# Reading the DUF6898 surface with an antibody Fv

How does a binder hold a surface that offers greasy patches, exposed strand backbone and several positive charges, all close together? That is the problem posed by the DUF6898 domain-containing protein from Parvibaculaceae. Its strands and connecting loops present small and hydrophobic residues, while a neighboring helix mixes arginines with acids. The hydrophobic parts call for snug, nonpolar cover, the strand backbone for hydrogen-bonding partners, and the arginines for negative charge or at least no added positive charge.

Every structure and every binding outcome described here is computed; none has been measured in a laboratory.

Target sequence: MVGSRKPSGNASTERVYFEFVPRGAYVKVSAVHEGTGTEVSIVGDARVTEADLKRIALRKLEKALADLPKKRR

Starting antibody, heavy chain (HC) and light chain (LC): VH: QVQLPESGPRLVKPSETLSLTCSVSGEPINNIYIYWTWIRQHPGKGLEWIGNIDFEGDTKYSPSLKTRLTISIDTSKNQFYLRLNSATAADTAVYYCARFHLKENEDGVLVLKLDVWGQGTTVTVSS VL: DIVMTQSPLSLPVTPGEPASISCRSSQSRLNGYGKLLPDWYLQKPGQSPQLLIYLASNRFSGVPDRFSGSGSGTYFTLKISRVEAEDVGVYYCMQGLRRRATFGQGTKVEIK

Predicted starting complex, target first:
Amino acid sequence: MVGSRKPSGNASTERVYFEFVPRGAYVKVSAVHEGTGTEVSIVGDARVTEADLKRIALRKLEKALADLPKKRR
Amino acid sequence: QVQLPESGPRLVKPSETLSLTCSVSGEPINNIYIYWTWIRQHPGKGLEWIGNIDFEGDTKYSPSLKTRLTISIDTSKNQFYLRLNSATAADTAVYYCARFHLKENEDGVLVLKLDVWGQGTTVTVSS
Amino acid sequence: DIVMTQSPLSLPVTPGEPASISCRSSQSRLNGYGKLLPDWYLQKPGQSPQLLIYLASNRFSGVPDRFSGSGSGTYFTLKISRVEAEDVGVYYCMQGLRRRATFGQGTKVEIK
């Protein structure tokens, strides 16, 4: 079974894509920042809403983006 | 050592507002992974979920109480609150605050758990 | 709405013997996708509820291994392999879904 891809974001350069792959009682959620190609994932309880899982995956992505060592200015 | 003491008046008159405070200690209330929850238990009965609030103020309420219910949060005081308007004798119960926590297991998997409970406070609605 | 139905509602036990409590859910899946697995709680006399088992079969931290959970679909079981006197109280199954918690009616376990 393959999860679906859902674009999320407010602008083309800040666009974040999400992918949800359900696995029984759990779901894997991937978040990809379009501009940098940075990807993170979480595995979470399937009983949690999609919105809450997106929020958590996005926070993890934002931290990963902030930790990139170059080109901020 | 997260603790969730409940406080507020033990006696509420009918038609008045039932108001309780949960004072969170041992961790900041400002946590993306937690839904701060109210649950009650009527005399001799089982547990009834009332509702919860996240640190941004987003709420979910029990449909049976929604029209009378307000849950609020003050992150600067590390507290969240229950207000139930137009109290009746049917609102007499032990009230618990609890932590509905989306927490990583040792495998890195986020699992939703109602894992920490306050000691409970009895509220009686009576003339 | 999900309904959680426990059986039995009262369970007299003898220390040292096994005990079993069942829980039936009115719903097994969310929109045909994720499985809905319950959690189990114990409320000892005069105490707040405490988490025992989450997602049907996982013991919470500090819970003795005499407690176990199993089941799938809509039917779930909590077992105590050897009941101790400290295990008395009311046991609840609970389904957490979309921030809501739905409890069964409770099963009162007491010494014969």

Residues are numbered sequentially along each chain. In the starting model, the third HC loop lies along the target's strands, with L110 pairing backbone to backbone with target V43 and D45. The first two HC loops face the helix carrying target D52, R55, I56 and R59. The LC loops sit near target P22, G24, A25 and R47. Each step below is compared with the reference, meaning the best design so far.

## The third HC loop, along the strands

What happens if V111 of HC becomes a tyrosine, V111Y? In the reference, this valine sits near the end of the third HC loop and only grazes target Y26 and D45.

The variant ranks far worse in the prediction, so the reference stays as it is. The model no longer places Y111 with any confidence. A likely reason is size: tyrosine is much bulkier than valine, and this spot may have no room for it.

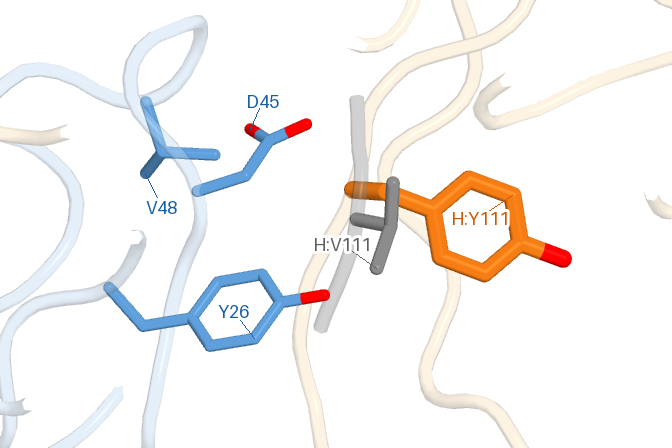
HC V111Y shown with target residues Y26, D45 and V48; the old side chain is gray, the new one orange and the target blue. In every panel, a dashed line is a polar contact in that particular model; the text follows the consensus of the predictions, so the two can differ.

## The first two HC loops, over the helix

Can I32 in the first HC loop be exchanged for arginine, I32R? The isoleucine lies against target R55 and R59, and its backbone hydrogen-bonds to R55.

The variant is predicted to bind about as well as the reference, which is kept. R32 retains the backbone hydrogen bond and still rests on R59, but it brings a positive charge close to two others. Elsewhere, LC Y33 now meets target P22, and the backbone of LC G96 hydrogen-bonds to target R47. These gains may offset the repulsion expected between like charges.

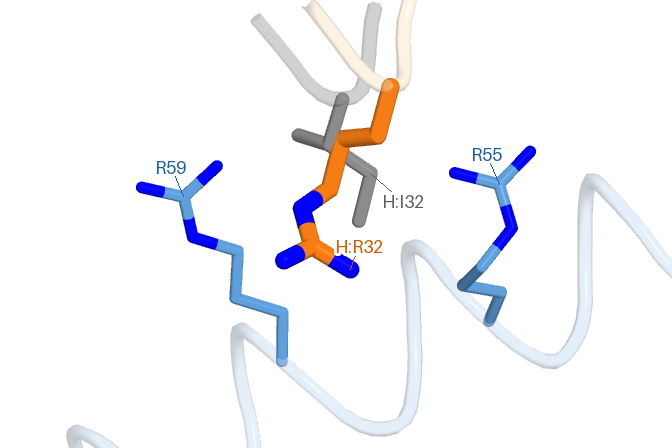
HC I32R shown with target residues R55 and R59.

What if two HC residues facing the helix change together, Y33N in the first loop and E56D in the second? Y33 covers target I56, while E56 forms a salt bridge with target R55.

The pair comes out level with the reference in the prediction, and the reference is retained. N33 trades the contact with I56 for a hydrogen bond to R55, while D56 has no steady contact with the target. Aspartate is one carbon shorter than glutamate, which may be why its charge falls short. Around them, L102 gains contact with D52, V109 with G44 and LC Y33 with P22, while L112 leaves V48. The two mutations cannot be judged separately.

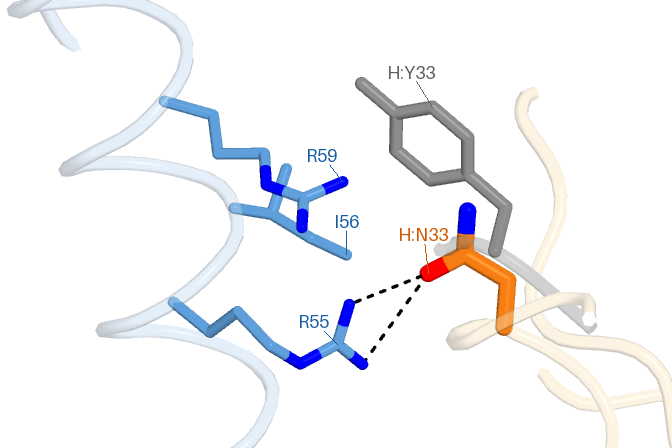
HC Y33N shown with target residues R55, I56 and R59.

What if acids on both chains give way to uncharged residues? This step combines D54Q in the second HC loop with D39W and G96S in the first and third LC loops. D54 forms a salt bridge with target R55, D39 forms one with target R47, and G96 just brushes R47.

The triple variant ranks worse in the prediction, and the reference does not change. None of the three new residues is placed confidently. Losing two negative charges that faced arginines is a plausible cause, but the mutations were made together, so no single one can be blamed.

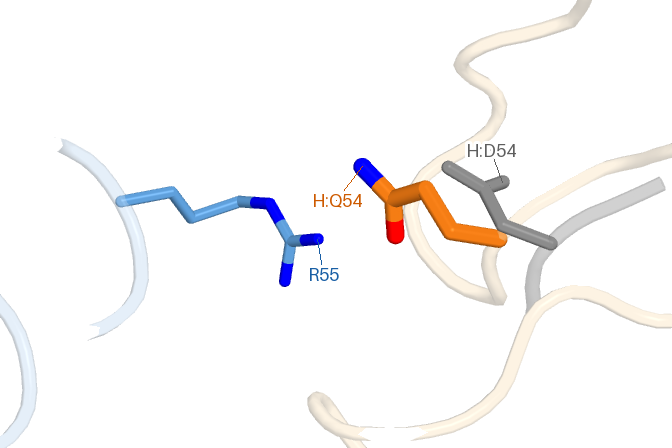
HC D54Q shown with target residue R55.

Does Y33 of HC need to be a tyrosine, or will histidine do, as in Y33H? The tyrosine, again in place, lies over target I56.

The prediction puts this variant on a par with the reference, which stays. H33 still rests on I56. Both side chains are aromatic rings with some polarity, which may be why the exchange costs so little.

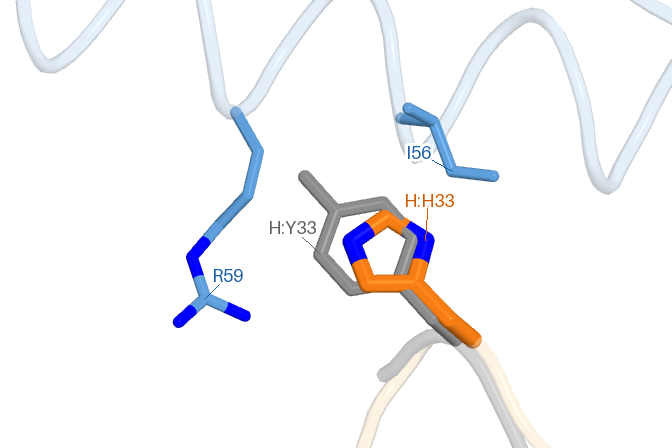
HC Y33H shown with target residues I56 and R59.

## The LC loops, beside P22 and R47

What do two LC mutations do together, Y33F in the first loop and R98N in the third? Y33 has no steady contact with the target in the reference. R98 pairs through its backbone with target R47 and also lies against target T49.

The pair ranks far better in the prediction and becomes the new reference. F33 now rests on target P22, and N98 keeps both the backbone pairing and the contact with T49. LC L30 also reaches R47. Some contacts disappear: the backbone hydrogen bonds from HC I32 to R55 and from LC L37 to R47, and the contact between HC L102 and I56. Phenylalanine is less polar, which suits proline, and asparagine removes a positive charge beside an arginine. Either change might help, but the step does not show how much each contributes.

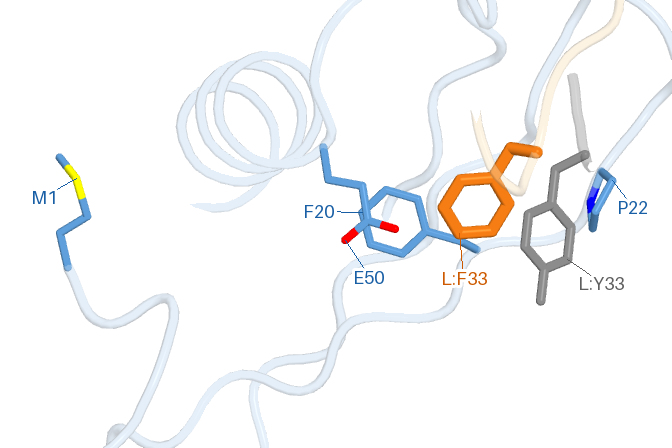
LC Y33F shown with target residues M1, F20, P22 and E50.

What if N58E in the second LC loop is combined with L97F in the third? N58 has no steady contact with the target, and L97 touches target R47 only lightly.

This variant comes out behind in the prediction, so the reference with F33 and N98 remains. E58 still finds no steady partner, and F97 touches R47 as lightly as leucine did. The contacts do not explain the loss.

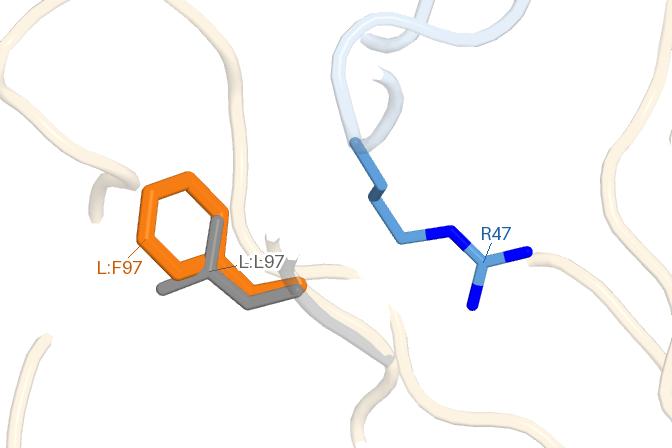
LC L97F shown with target residue R47.

## Back to HC, at the third loop and the first

Will a small polar side chain be tolerated at G108 in the third HC loop, as in G108T? The glycine makes only slight contact with target V43.

The variant is predicted to bind worse, and the reference is kept. T108 makes the same slight contact, so the target contacts offer no reason for the drop.

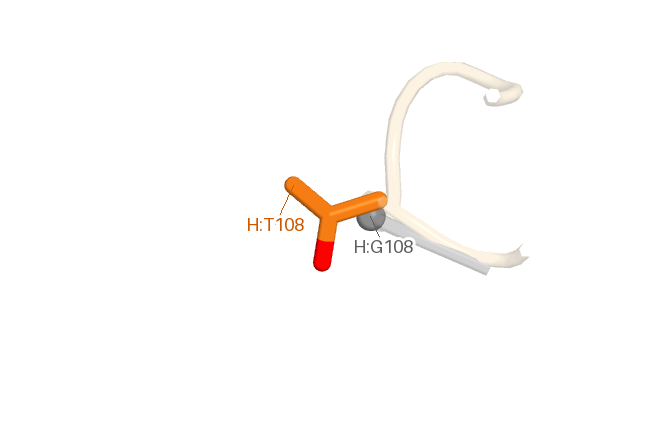
HC G108T shown in close-up, with no target residue close enough to be drawn.

Could Y33 in the first HC loop carry a negative charge, Y33E? The tyrosine still covers target I56 in the current reference.

With glutamate there, the design ranks worse in the prediction and is not carried forward. E33 makes no steady contact with the target. A charged group is a poor match for greasy I56, which may be the cause; the neutral asparagine and the aromatic histidine came out level, though asparagine was tested alongside E56D.

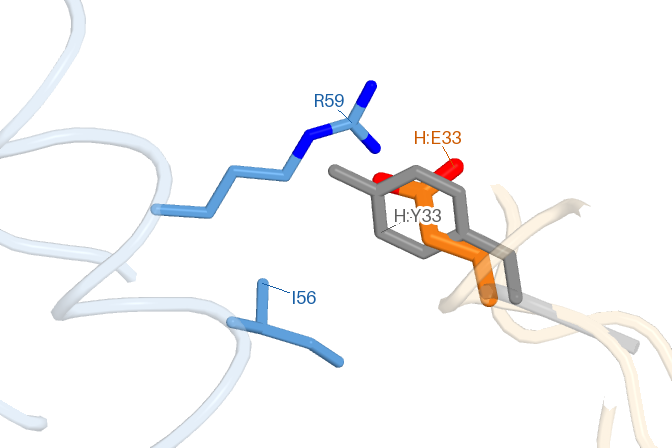
HC Y33E shown with target residues I56 and R59.

## The strand-facing core and the neighboring LC loop

Can the center of the third HC loop hold something larger, L110W? L110 lies on target I42, and its backbone pairs with target V43 and D45.

The variant comes out ahead in the prediction and becomes the reference. W110 keeps the backbone pairing and covers I56 as well as I42. L102 also regains contact with I56, and LC L55 reaches D45, while L112 no longer rests on D45. The likely reason is that a broad aromatic side chain buries more of this hydrophobic surface.

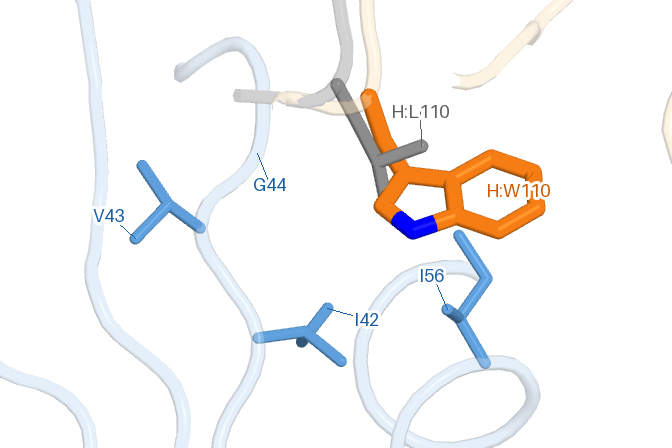
HC L110W shown with target residues I42, V43, G44 and I56.

What follows from changing two hydrophobic residues of the same loop, L102M and V111A? L102 rests on target V48 and I56, and V111 only skims target D45.

The pair ranks far worse in the prediction, leaving the reference with W110 in place. Yet M102 keeps both of its contacts and adds D52, while A111 skims D45 just as the valine did. The contacts therefore do not account for the fall, and the two mutations cannot be separated.

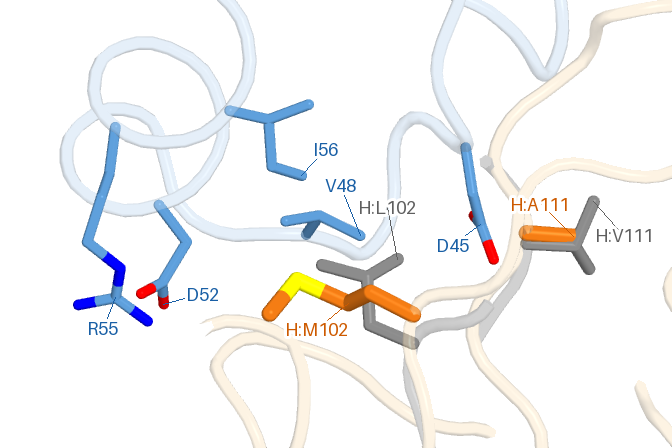
HC L102M and V111A shown with target residues D45, V48, D52, R55 and I56.

In the first LC loop, what if a positive side chain becomes negative, K35E? K35 pairs through its backbone with target G24 and also lies against it.

This variant is predicted to bind better, and E35 enters the reference. The backbone pairing survives, and the new side chain touches A25 as well as G24. Removing a positive charge probably helps against a target so rich in lysine and arginine.

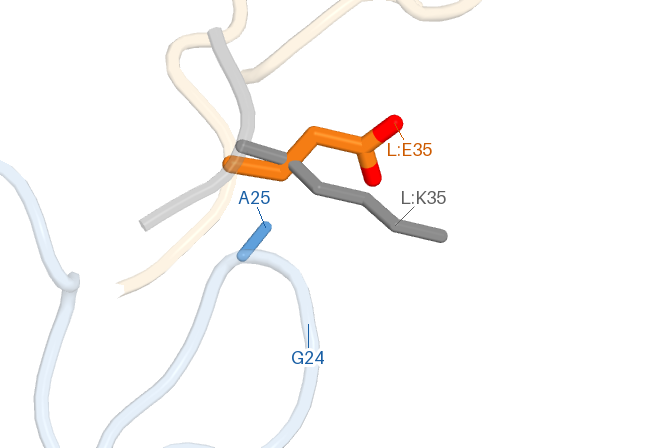
LC K35E shown with target residues G24 and A25.

How do three mutations fare together: V109S and L112I in the third HC loop, and G34K in the first LC loop? V109 lies on target Y26 and V43. L112 hydrogen-bonds through its backbone to target D45 and R47, and G34 lightly touches target G24 and A46.

The trio ranks better in the prediction and becomes the reference. S109 keeps Y26 but gives up V43. I112 holds its backbone hydrogen bonds and now rests on V48, while K34 lies against V27 and A46. Lysine offers a long side chain where glycine has none, which may add useful cover, but the gain belongs to the group.

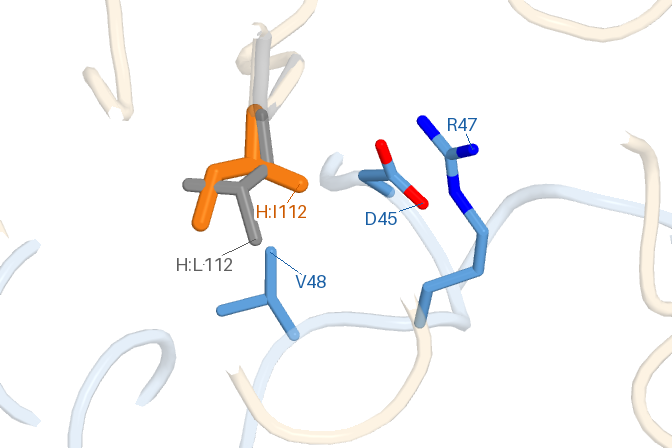
HC L112I shown with target residues D45, R47 and V48.

What if two positions in the third HC loop return to leucine, W110L and I112L? W110 pairs through its backbone with target V43 and D45 and covers I56. I112 has backbone hydrogen bonds to D45 and R47 and rests on V48.

The double variant comes out behind in the prediction, so W110 and I112 stay. Both leucines keep the backbone bonds. L110 covers I42 rather than I56, and L112 touches D45 and V48. V111 gains Y26 and LC K34 forms a salt bridge with E50, while L102 loses D52. The smaller side chain at 110 may cover too little, in line with the earlier gain from tryptophan alone, but the share due to I112L is unknown.

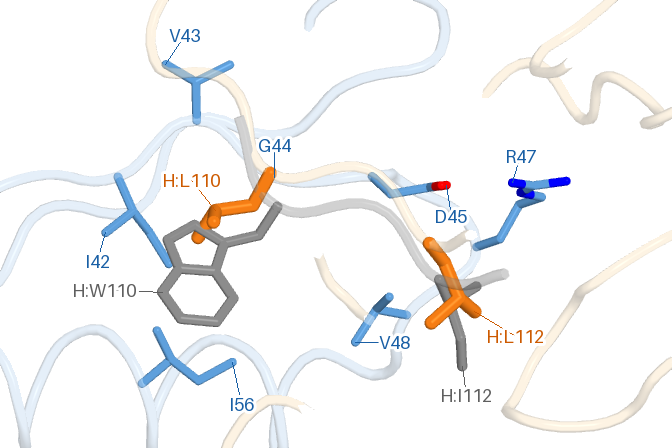
HC W110L and I112L shown with target residues I42, V43, G44, D45, R47, V48 and I56.

Does position 35 of LC need its negative charge, or will tyrosine serve, E35Y? E35 pairs through its backbone with target G24 and lies on G24 and A25.

The variant is predicted to bind about equally well, and E35 is kept. Y35 reproduces every one of those contacts. Neither residue carries lysine's positive charge, which may matter more here than having a negative one.

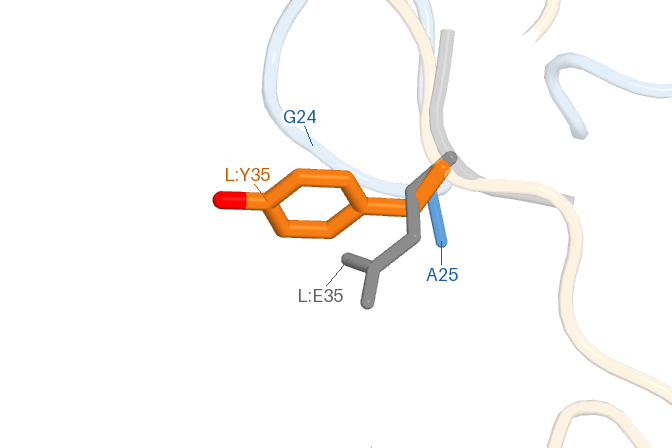
LC E35Y shown with target residues G24 and A25.

And what of a large aromatic residue at G108 of HC, G108Y? The glycine still makes only slight contact with target V43.

The prediction separates the two hardly at all, and the reference keeps its glycine. Y108 touches V43 just as lightly. Nothing in the contacts shows why tyrosine is tolerated when threonine ranked worse.

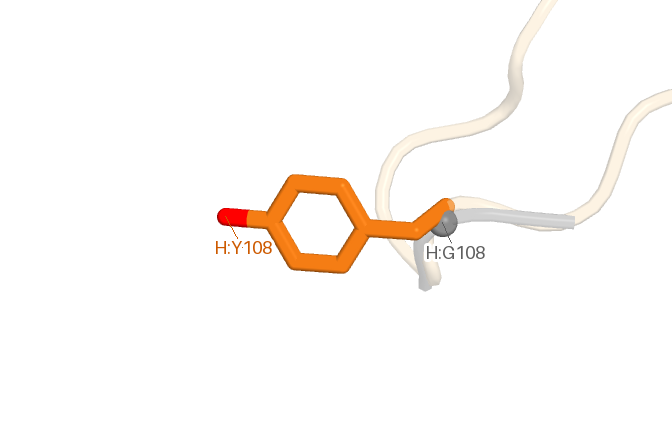
HC G108Y shown in close-up, with no target residue close enough to be drawn.

The best design overall is therefore the one reached with S109, I112 and K34, which also carries W110 in HC and F33, E35 and N98 in LC. It ranks far better than the starting antibody in the prediction.

Best design: VH: QVQLPESGPRLVKPSETLSLTCSVSGEPINNIYIYWTWIRQHPGKGLEWIGNIDFEGDTKYSPSLKTRLTISIDTSKNQFYLRLNSATAADTAVYYCARFHLKENEDGSWVIKLDVWGQGTTVTVSS VL: DIVMTQSPLSLPVTPGEPASISCRSSQSRLNGFKELLPDWYLQKPGQSPQLLIYLASNRFSGVPDRFSGSGSGTYFTLKISRVEAEDVGVYYCMQGLNRRATFGQGTKVEIK

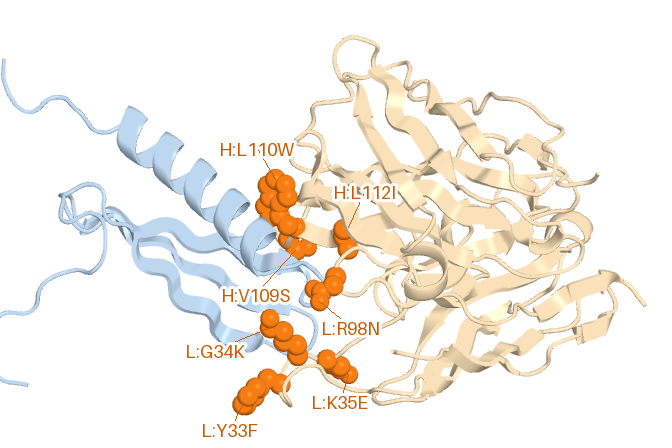
The whole final complex, with the target pale blue, the binder pale orange and the side chains that differ from the start shown as orange spheres.

## What this target wants from a binder

Which positions carry the modelled interface? In HC, the third loop does much of the work. The predictions favor a broad aromatic residue at 110, over I56 and beside the paired strand backbone, and hydrophobic residues at 102 and 112. Valine at 111 looks best left alone: tyrosine ranked far worse, as did alanine, though alanine came with L102M. Glycine at 108 was never bettered.

What suits the helix? Position 33 of HC accepts tyrosine or histidine over I56, and probably asparagine, but not glutamate. I32 can become arginine without predicted gain or loss. Acids facing arginines seem worth keeping, especially LC D39 opposite R47, although the evidence comes from a combined step.

And the LC side? The predictions favor residues without positive charge at 35, where the backbone pairs with G24. Phenylalanine at 33, beside P22, and asparagine at 98, pairing with R47, arrived together in a large predicted gain. Lysine at 34 came with another favorable group, so positive charge is not excluded everywhere.

What should be avoided? Bulk at HC 111, a negative charge over I56, and the loss of acids that face arginines. Unchanged contacts are no guarantee either, since several variants kept theirs and still ranked worse.